# Replacements in an antibody Fv against a DRBM domain-containing protein

The target was a DRBM domain-containing protein from Rhizoctonia solani: MSRQPDPVMTLNNILQRQGRTNALLWKETSAGPAHDPTWTVTAFIDRVEYGYGICTRKMDARQEAARKALEALMLVEMTDRL

The starting Fv and first template, numbered sequentially along each chain: VH: EVQLVQSGAEVKKPGASVKVSCKASGYTFTPGVIHWVRQAPGQGLEWIGGIFTLLGNPFYRRKFQGRVTMTADTSTSTVYMELSSLRSEDTAVYYCARLKPGIIGLAYWGQGTLVTVSS VL: DVQVTQSPSSLSASVGDRVTITCRSSESLTEQDFGNLLSWYLHKPGKAPQLLIYEASTRLSGVPDRFSGSGSGTDFTLTISSLQPEDFATYYCQQLYTRPYTFGQGTKVEIK

In silico complex, binder last:
């Protein structure tokens, strides 16, 4: 029984296998009152926006951003191979 | 050479809808974000929203939520912005724009599309 | 929403003058990895806006070095060291820190 992989970890592993270890960057910003913030996290691959997440916790926003960026990266990789 | 080419000027009556196109060339259309910005006569620049071109997921400034729809067509490298329930205050030049890779700033702009809303 | 406010709203100047425009943000625009997410644009009627400065202080390639940006956090400045005839335009700041990506109200630079 395999565990569900961390999308941030999965994204890093894919980029490492492609020789692109330093390609992934995060833009992490917050808005609203300090006791009830809204976090927006955006994933950039080779300085291009790939996905974002918005959550009340930064870590959750980052996970959502990573998951969306992973979906986009996989679609790009499939298109490039064709 | 990166180019964003927009559709031509439009004249609409109040209550109608307008759909403006923005065709990209000279770069890889996906992934990335196309932003929309407008300027009404005598007013400043106003950010409307944007769309992630690969997955087609838009994000809108709250004031436009419910009236604006952004879509992307990857087969033609074109983004569309549709604004419905037009009012006279929607008269503006509408621009599409995007970041240049490696730069957090809107470096590439379309030529603009004048939308006039009048009786 | 993060508000950005420009000062002044307009100014009159002569060719050769030093011009300073300020932009103040209601919240810090400092992002840990990308720095200060404030851009400056030049806009002339009938033309698309033109990016001058990104990330508060970095001049876009091809922009003359008389244009400079400075500041951090909430306070930012665009300086034109010696105004040229082609610099009479309206200037906008924009925060790209968090959505909605708001613009300042603009500063019109007019010939005296």
């Amino acid at each position: 029984m395999s565990r569900q992989p961390d999308p941030v970890m999965t994204l890093n592993n894919i980029l490492q296998r492609q020789g692109r270890t330093n390609a992934l960057l995060w833009k992490e910003t917050s808005a609203g009152p300090a006791h009830d913030p809204t976090w927006t996290v955006t994933a950039f691959i080779d300085r291009v926006e790939y996905g974002y997440g918005i959550c009340t916790r930064k870590m959750d926003a980052r996970q959502e951003a990573a998951r969306k960026a992973l979906e986009a990266l996989m679609l790009v990789e499939m298109t490039d191979r064709l | 050479e990166v180019q964003l080419v927009q559709s031509g000027a439009e004249v609409k009556k109040p209550g109608a809808s307008v759909k403006v196109s923005c065709k990209a060339s000279g770069y890889t259309f996906t992934p990335g974000v196309i932003h929309w910005v407008r300027q009404a006569p005598g007013q400043g620049l106003e950010w409307i929203g944007g769309i992630f071109t690969l997955l087609g997921n838009p994000f809108y400034r709250r004031k436009f939520q419910g009236r604006v729809t952004m879509t992307a067509d990857t087969s033609t490298s074109t983004v569309y912005m549709e604004l419905s329930s037009l009012r006279s205050e929607d008269t503006a030049v509408y621009y599409c724009a995007r970041l240049k890779p490696g730069i957090i700033g809107l470096a590439y702009w379309g030529q603009g599309t004048l939308v006039t809303v009048s009786s | 929403d993060v508000q950005v406010t420009q000062s002044p709203s307009s100014l009159s100047a002569s060719v050769g003058d030093r011009v300073t425009i300020t932009c103040r943000s209601s919240e810090s625009l400092t992002e840990q990895d990308f720095g200060n997410l404030l851009s400056w644009y030049l806009h002339k009627p009938g033309k698309a806006p033109q990016l001058l400065i990104y990330e508060a202080s970095t001049r876009l390639s091809g922009v003359p070095d008389r244009f400079s940006g400075s500041g951090s956090g909430t306070d930012f400045t665009l300086t034109i060291s010696s105004l040229q005839p082609e610099d009479f335009a309206t200037y906008y700041c924009q925060q790209l820190y968090t959505r909605p990506y708001t613009f300042g109200q603009g500063t019109k630079v007019e010939i005296k």

Every structure and binding outcome here was computed, and none was measured.

## VL L37V

Swapping in VL L37V was predicted to weaken binding greatly, so the template was kept. The CDR-L1 leucine had rested against target K27. Valine may be too short to reach it, although the mutant could not be placed reliably on the target.

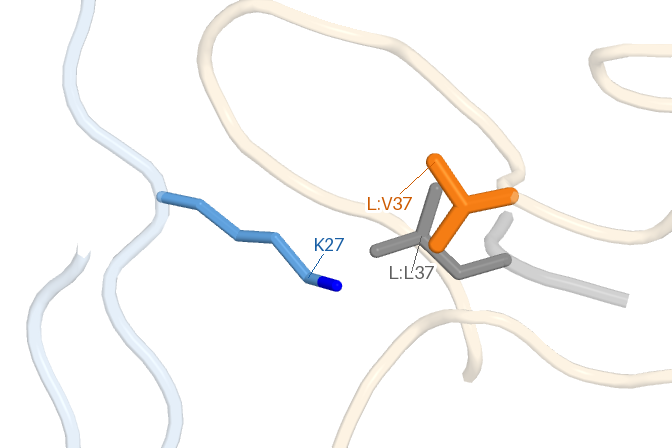
VL L37V beside target K27, with the old side chain gray, the new one orange and the target residue blue. Here and below, any dashes link polar atoms that lie close in one sampled model; the description keeps to bonds found in a majority of the models.

## VL R99P

Predicted affinity improved with VL R99P, which became the template. In CDR-L3, arginine had lain against target Y52, whereas proline met target T40. VH P31 and L55 gained contacts with target V48 and K68 respectively, and VH G32 formed a backbone hydrogen bond with target E49. Proline's rigidity may have helped seat both chains.

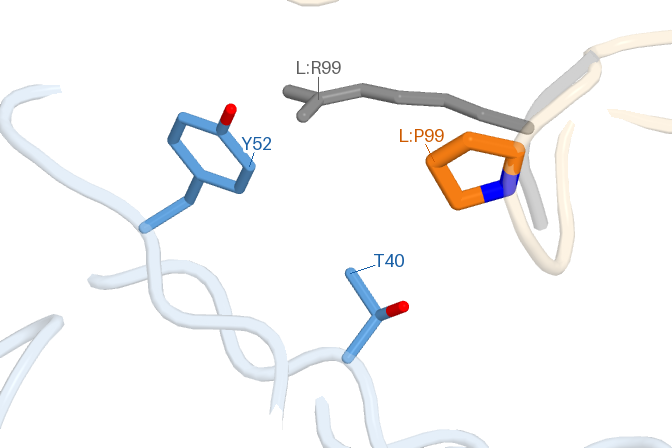
VL R99P with target T40 and Y52.

## VH L55I

Modelling placed VH L55I level with the template, and it was not adopted. Both isomers touched target K68, E71 and A72 from CDR-H2, suggesting that this helical surface accepted either branching pattern.

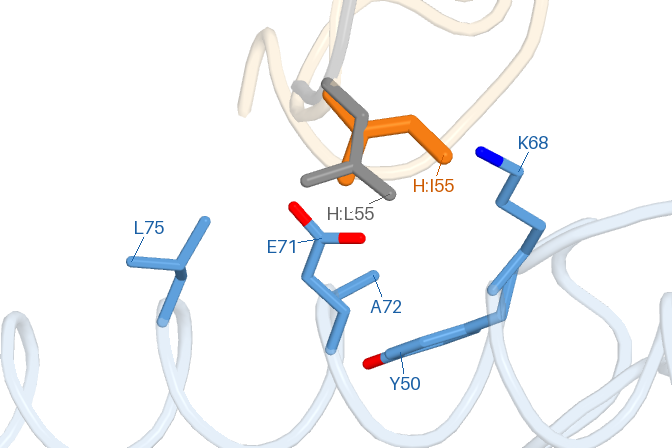
VH L55I with target Y50, K68, E71, A72 and L75.

## VH P31R and VH L99K

VH P31R with VH L99K was flagged for a predicted affinity loss and set aside. In CDR-H1, arginine traded proline's contacts with target V48, Y50 and V76 for a salt bridge to target D80. In CDR-H3, lysine kept leucine's contact with target E49 and added a salt bridge to it. VH G32 lost its backbone bond, and VH L55 left target K68. The charge pairs apparently did not repay these losses, though neither replacement was tested alone.

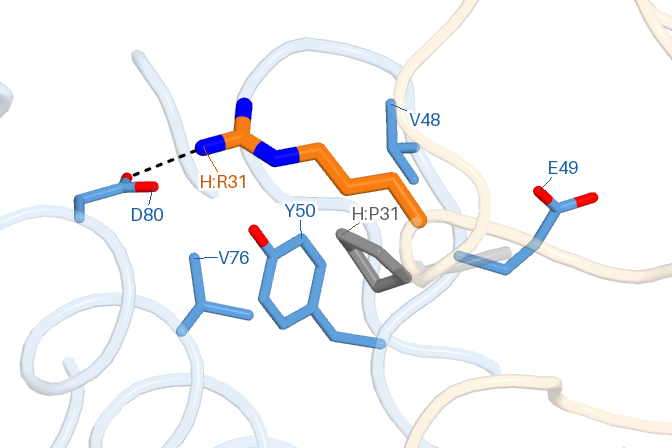
VH P31R with target V48, E49, Y50, V76 and D80.

## VH P31V and VH L54I

Computed binding by the mutant carrying VH P31V and L54I resembled that of the template, which stayed. Valine preserved the contacts with target V48, Y50 and V76, while isoleucine kept target A72 and L75 and also reached V76. This nonpolar patch seemed to tolerate hydrophobic side chains of similar size.

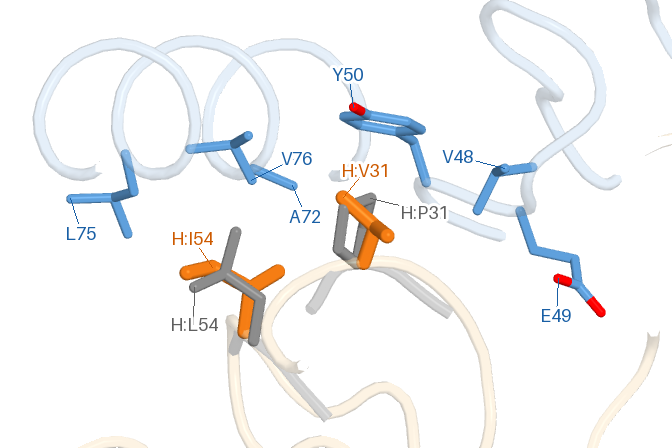
VH P31V and L54I with target V48, E49, Y50, A72, L75 and V76.

## VL P99G

Introducing VL P99G left a weaker predicted binder, so proline remained. Glycine gave up target T40, and VH G102 lost its backbone hydrogen bond with target R47. Removing the ring probably cost both packing and loop stiffness.

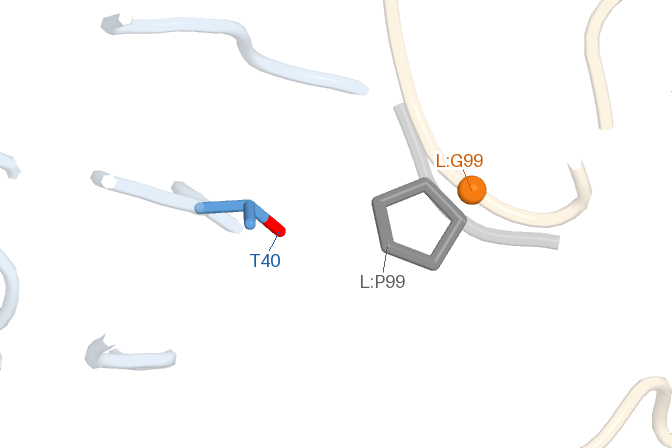
VL P99G with target T40.

## VH L55F and VL L96F

Expected affinity was severely compromised by VH L55F with VL L96F, and both were dropped. VH L55 had sat against target K68, E71 and A72, and the backbone of VL L96 had hydrogen-bonded to target K27. Either ring might have crowded its site, but no dependable complex emerged to show this.

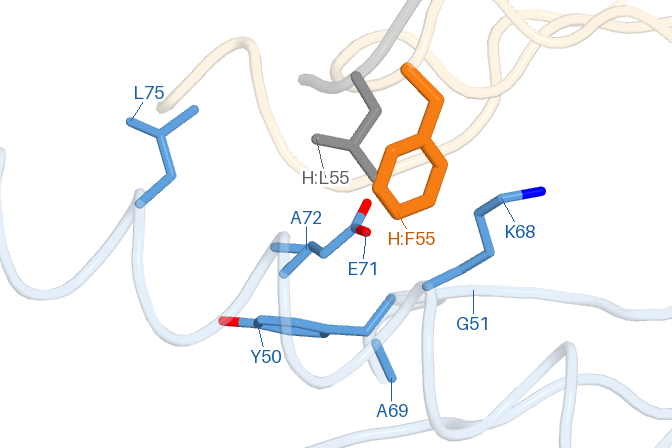
VH L55F with target Y50, G51, K68, A69, E71, A72 and L75.

## VL F34G

The calculations put VL F34G far below the template. The CDR-L1 phenylalanine had covered target L25, K27 and F44, whereas glycine made no lasting contact. VL E31 also let go of target K27 and E28, and VH L55 of target K68. New contacts between VL Y97 and target S30 apparently could not make up for the ring, which was retained.

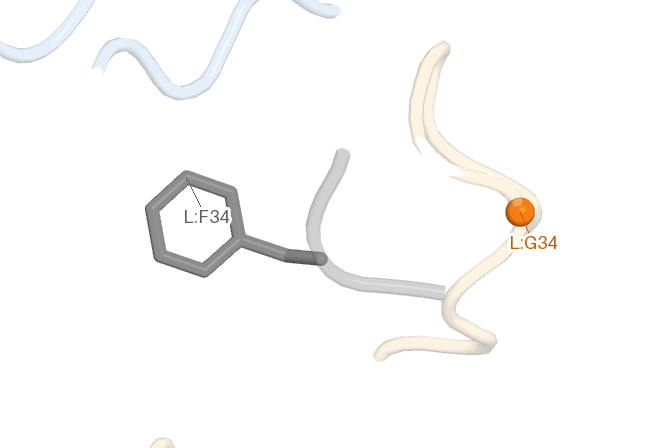
VL F34G, with the old binder laid onto the new pose.

## VL Y97W and VL P99K

The predictions flagged a large affinity loss for VL Y97W with P99K, and the template stood. Tyrosine had held target T29 through packing and a backbone hydrogen bond, while proline had touched target T40. Added bulk or lost rigidity may have disturbed CDR-L3, but the modelled complex was too uncertain to tell.

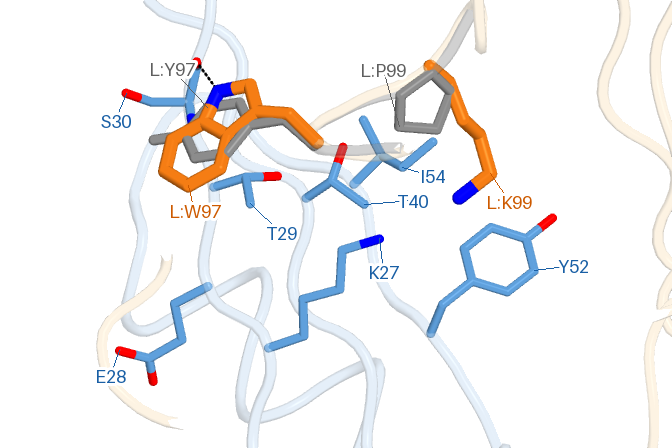
VL Y97W and P99K with target K27, E28, T29, S30, T40, Y52 and I54.

## VL E31D

Predicted binding by the VL E31D mutant trailed far behind the template, so glutamate stayed. It had lain along target K27 and hydrogen-bonded to the backbone of target E28. Aspartate, equally charged but one carbon shorter, only grazed target W26, K27 and E28, suggesting that reach mattered. Gains elsewhere included a salt bridge from VL E55 to target R47, but VH L55, VH P101 and VL L37 lost target A72, V48 and K27 respectively.

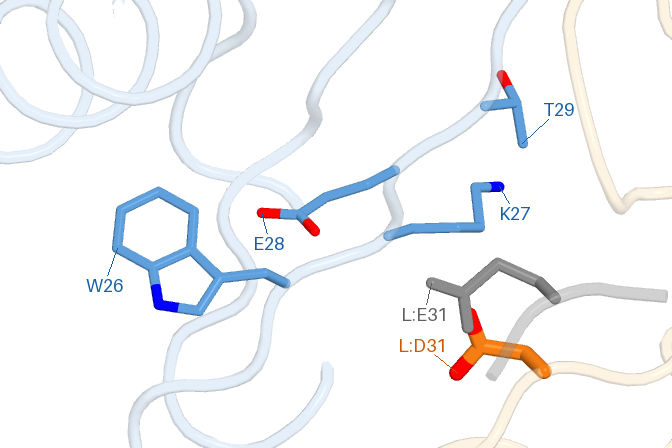
VL E31D with target W26, K27, E28 and T29.

## VL F34V

Swapping in VL F34V gave a much weaker binder by prediction, and it was discarded. No trustworthy pose was found. Valine is hydrophobic, but was probably too small to span target L25, K27 and F44 as phenylalanine had.

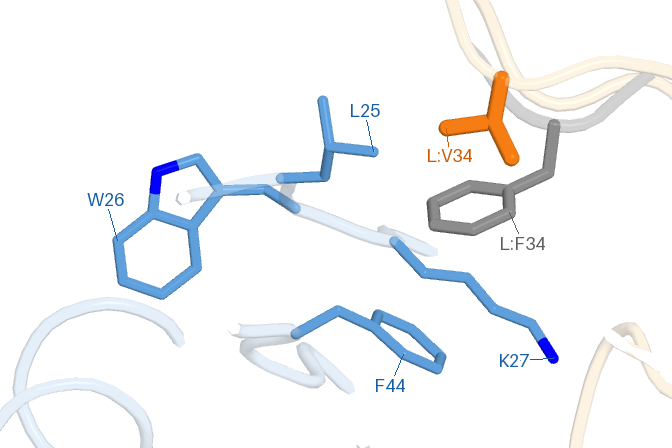
VL F34V with target L25, W26, K27 and F44.

## VL E31D and VL Y101E

Computed affinity fell sharply for VL E31D with Y101E, and neither was kept. VL E31 had engaged target K27 and E28, while VL Y101 had only brushed that lysine. The mutant could not be positioned with confidence. Since E31D alone had already fared badly, the effect of Y101E remained unknown.

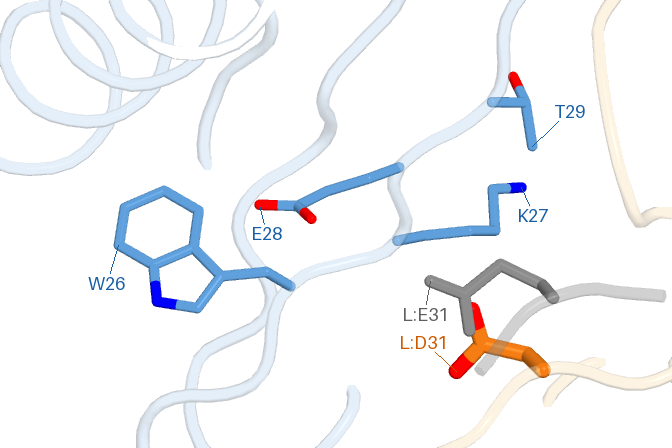
VL E31D with target W26, K27, E28 and T29.

## VH V33T

Modelling ranked VH V33T above the template, which it replaced. In CDR-H1, threonine preserved valine's contact with target E49 and added a hydrogen bond to it. The two side chains have nearly the same shape, so the gain plausibly came from offering the glutamate a hydroxyl without disturbing the fit.

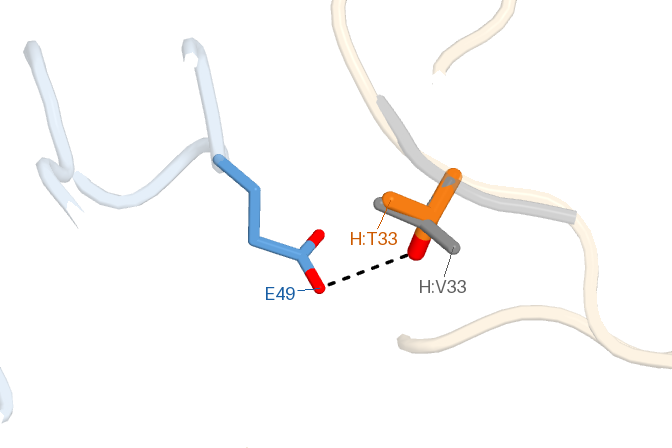
VH V33T with target E49.

## VL F34G on the VH T33 template

On this template, VL F34G was flagged for a predicted loss of affinity and left out. The contacts with target L25, K27 and F44 vanished again, as did the hold of VL E31 on target K27 and E28. VL E27 now reached target A31 and G32, and VL Q32 formed a backbone bond with target E28, perhaps explaining why the drop was less severe than before.

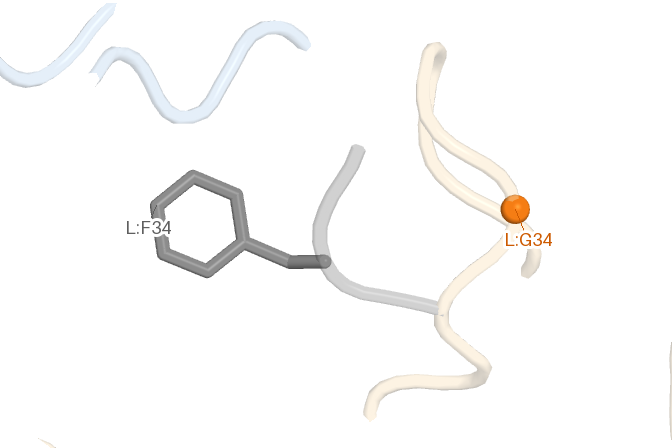
VL F34G, with the old binder superimposed on the new pose.

## VL E31D on the VH T33 template

Modelled binding by this VL E31D mutant fell far short of the template, which was retained. Aspartate again merely skimmed the strand that glutamate had held. VL T98 gained a hydrogen bond to target T29, but VL Y97 lost its own, and VH P101 left target V48. The need for length seemed to persist.

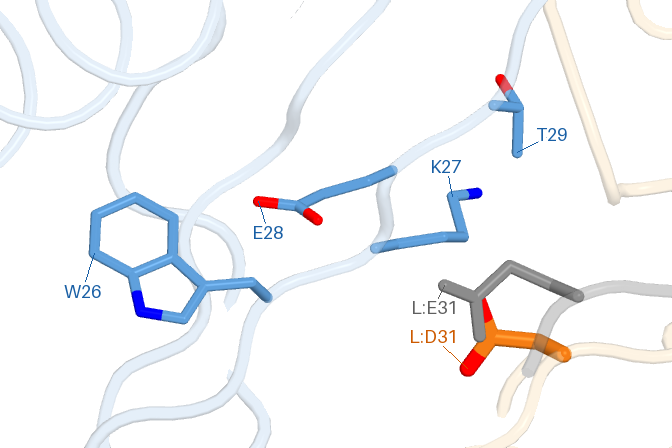
VL E31D with target W26, K27, E28 and T29.

## VH L106F and VL D33Q

Introducing VH L106F and VL D33Q gave a stronger predicted binder, and both were carried forward. In CDR-L1, aspartate had scarcely reached target W26, whereas glutamine settled against target L25. A longer, neutral side chain may suit that nonpolar neighbour better. Neither residue at VH 106 contacted the target consistently, but an indirect effect on CDR-H3 was possible, so the credit could not be divided.

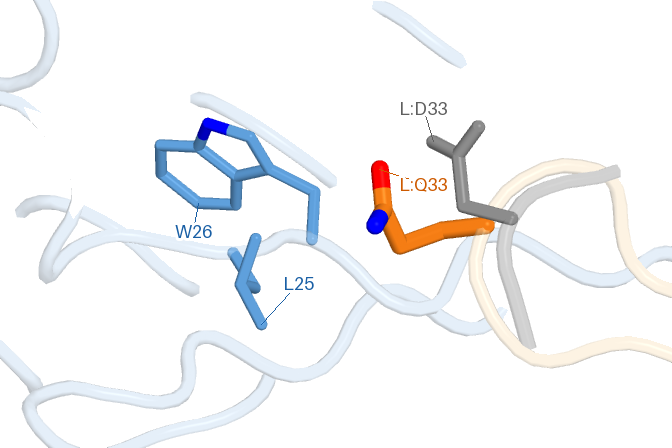
VL D33Q with target L25 and W26.

## VH V33T, VH L106F, VL D33Q and VL R99P together

The best design carried these four replacements, had a confidently modelled interface and was predicted to bind far better than the start.

Its sequence: VH: EVQLVQSGAEVKKPGASVKVSCKASGYTFTPGTIHWVRQAPGQGLEWIGGIFTLLGNPFYRRKFQGRVTMTADTSTSTVYMELSSLRSEDTAVYYCARLKPGIIGFAYWGQGTLVTVSS VL: DVQVTQSPSSLSASVGDRVTITCRSSESLTEQQFGNLLSWYLHKPGKAPQLLIYEASTRLSGVPDRFSGSGSGTDFTLTISSLQPEDFATYYCQQLYTPPYTFGQGTKVEIK

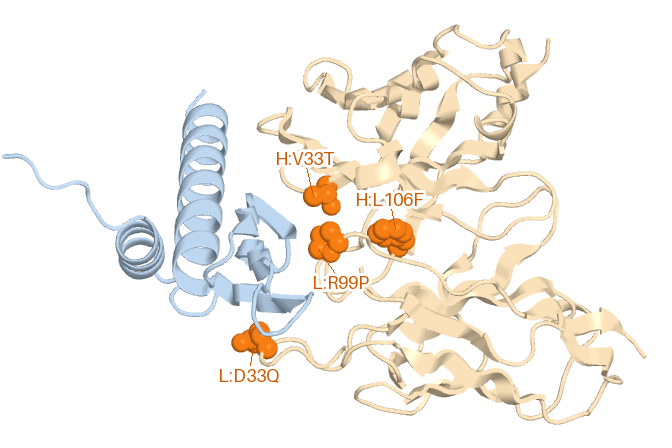
The whole final complex, with the target pale blue, the binder pale orange and side chains that differ from the start as orange spheres.

## What the target wanted from a binder

Along the target strand from L25 to T29, the predictions favored an aromatic ring at VL 34, glutamate's reach at VL 31 and leucine at VL 37, supported by backbone hydrogen bonds from VL L96 and Y97. Proline was preferred at VL 99, against target T40. Glutamine at VL 33 and phenylalanine at VH 106 were favored as a pair.

Around target E49, the models favored a small hydrogen-bond donor at VH 33, alongside the backbone bond from VH G32 and the ring of VH F52, which was never varied. Over target V48, Y50 and the adjacent helix, they favored moderately sized nonpolar residues at VH 31, 54 and 55, with some freedom of shape.

The predictions argued most clearly against shortening VL 31, 34 or 37, even with charge or hydrophobicity preserved, and against glycine at VL 99. Paired replacements also cautioned against trading nonpolar packing for salt bridges and against adding larger rings at positions already in contact with the target.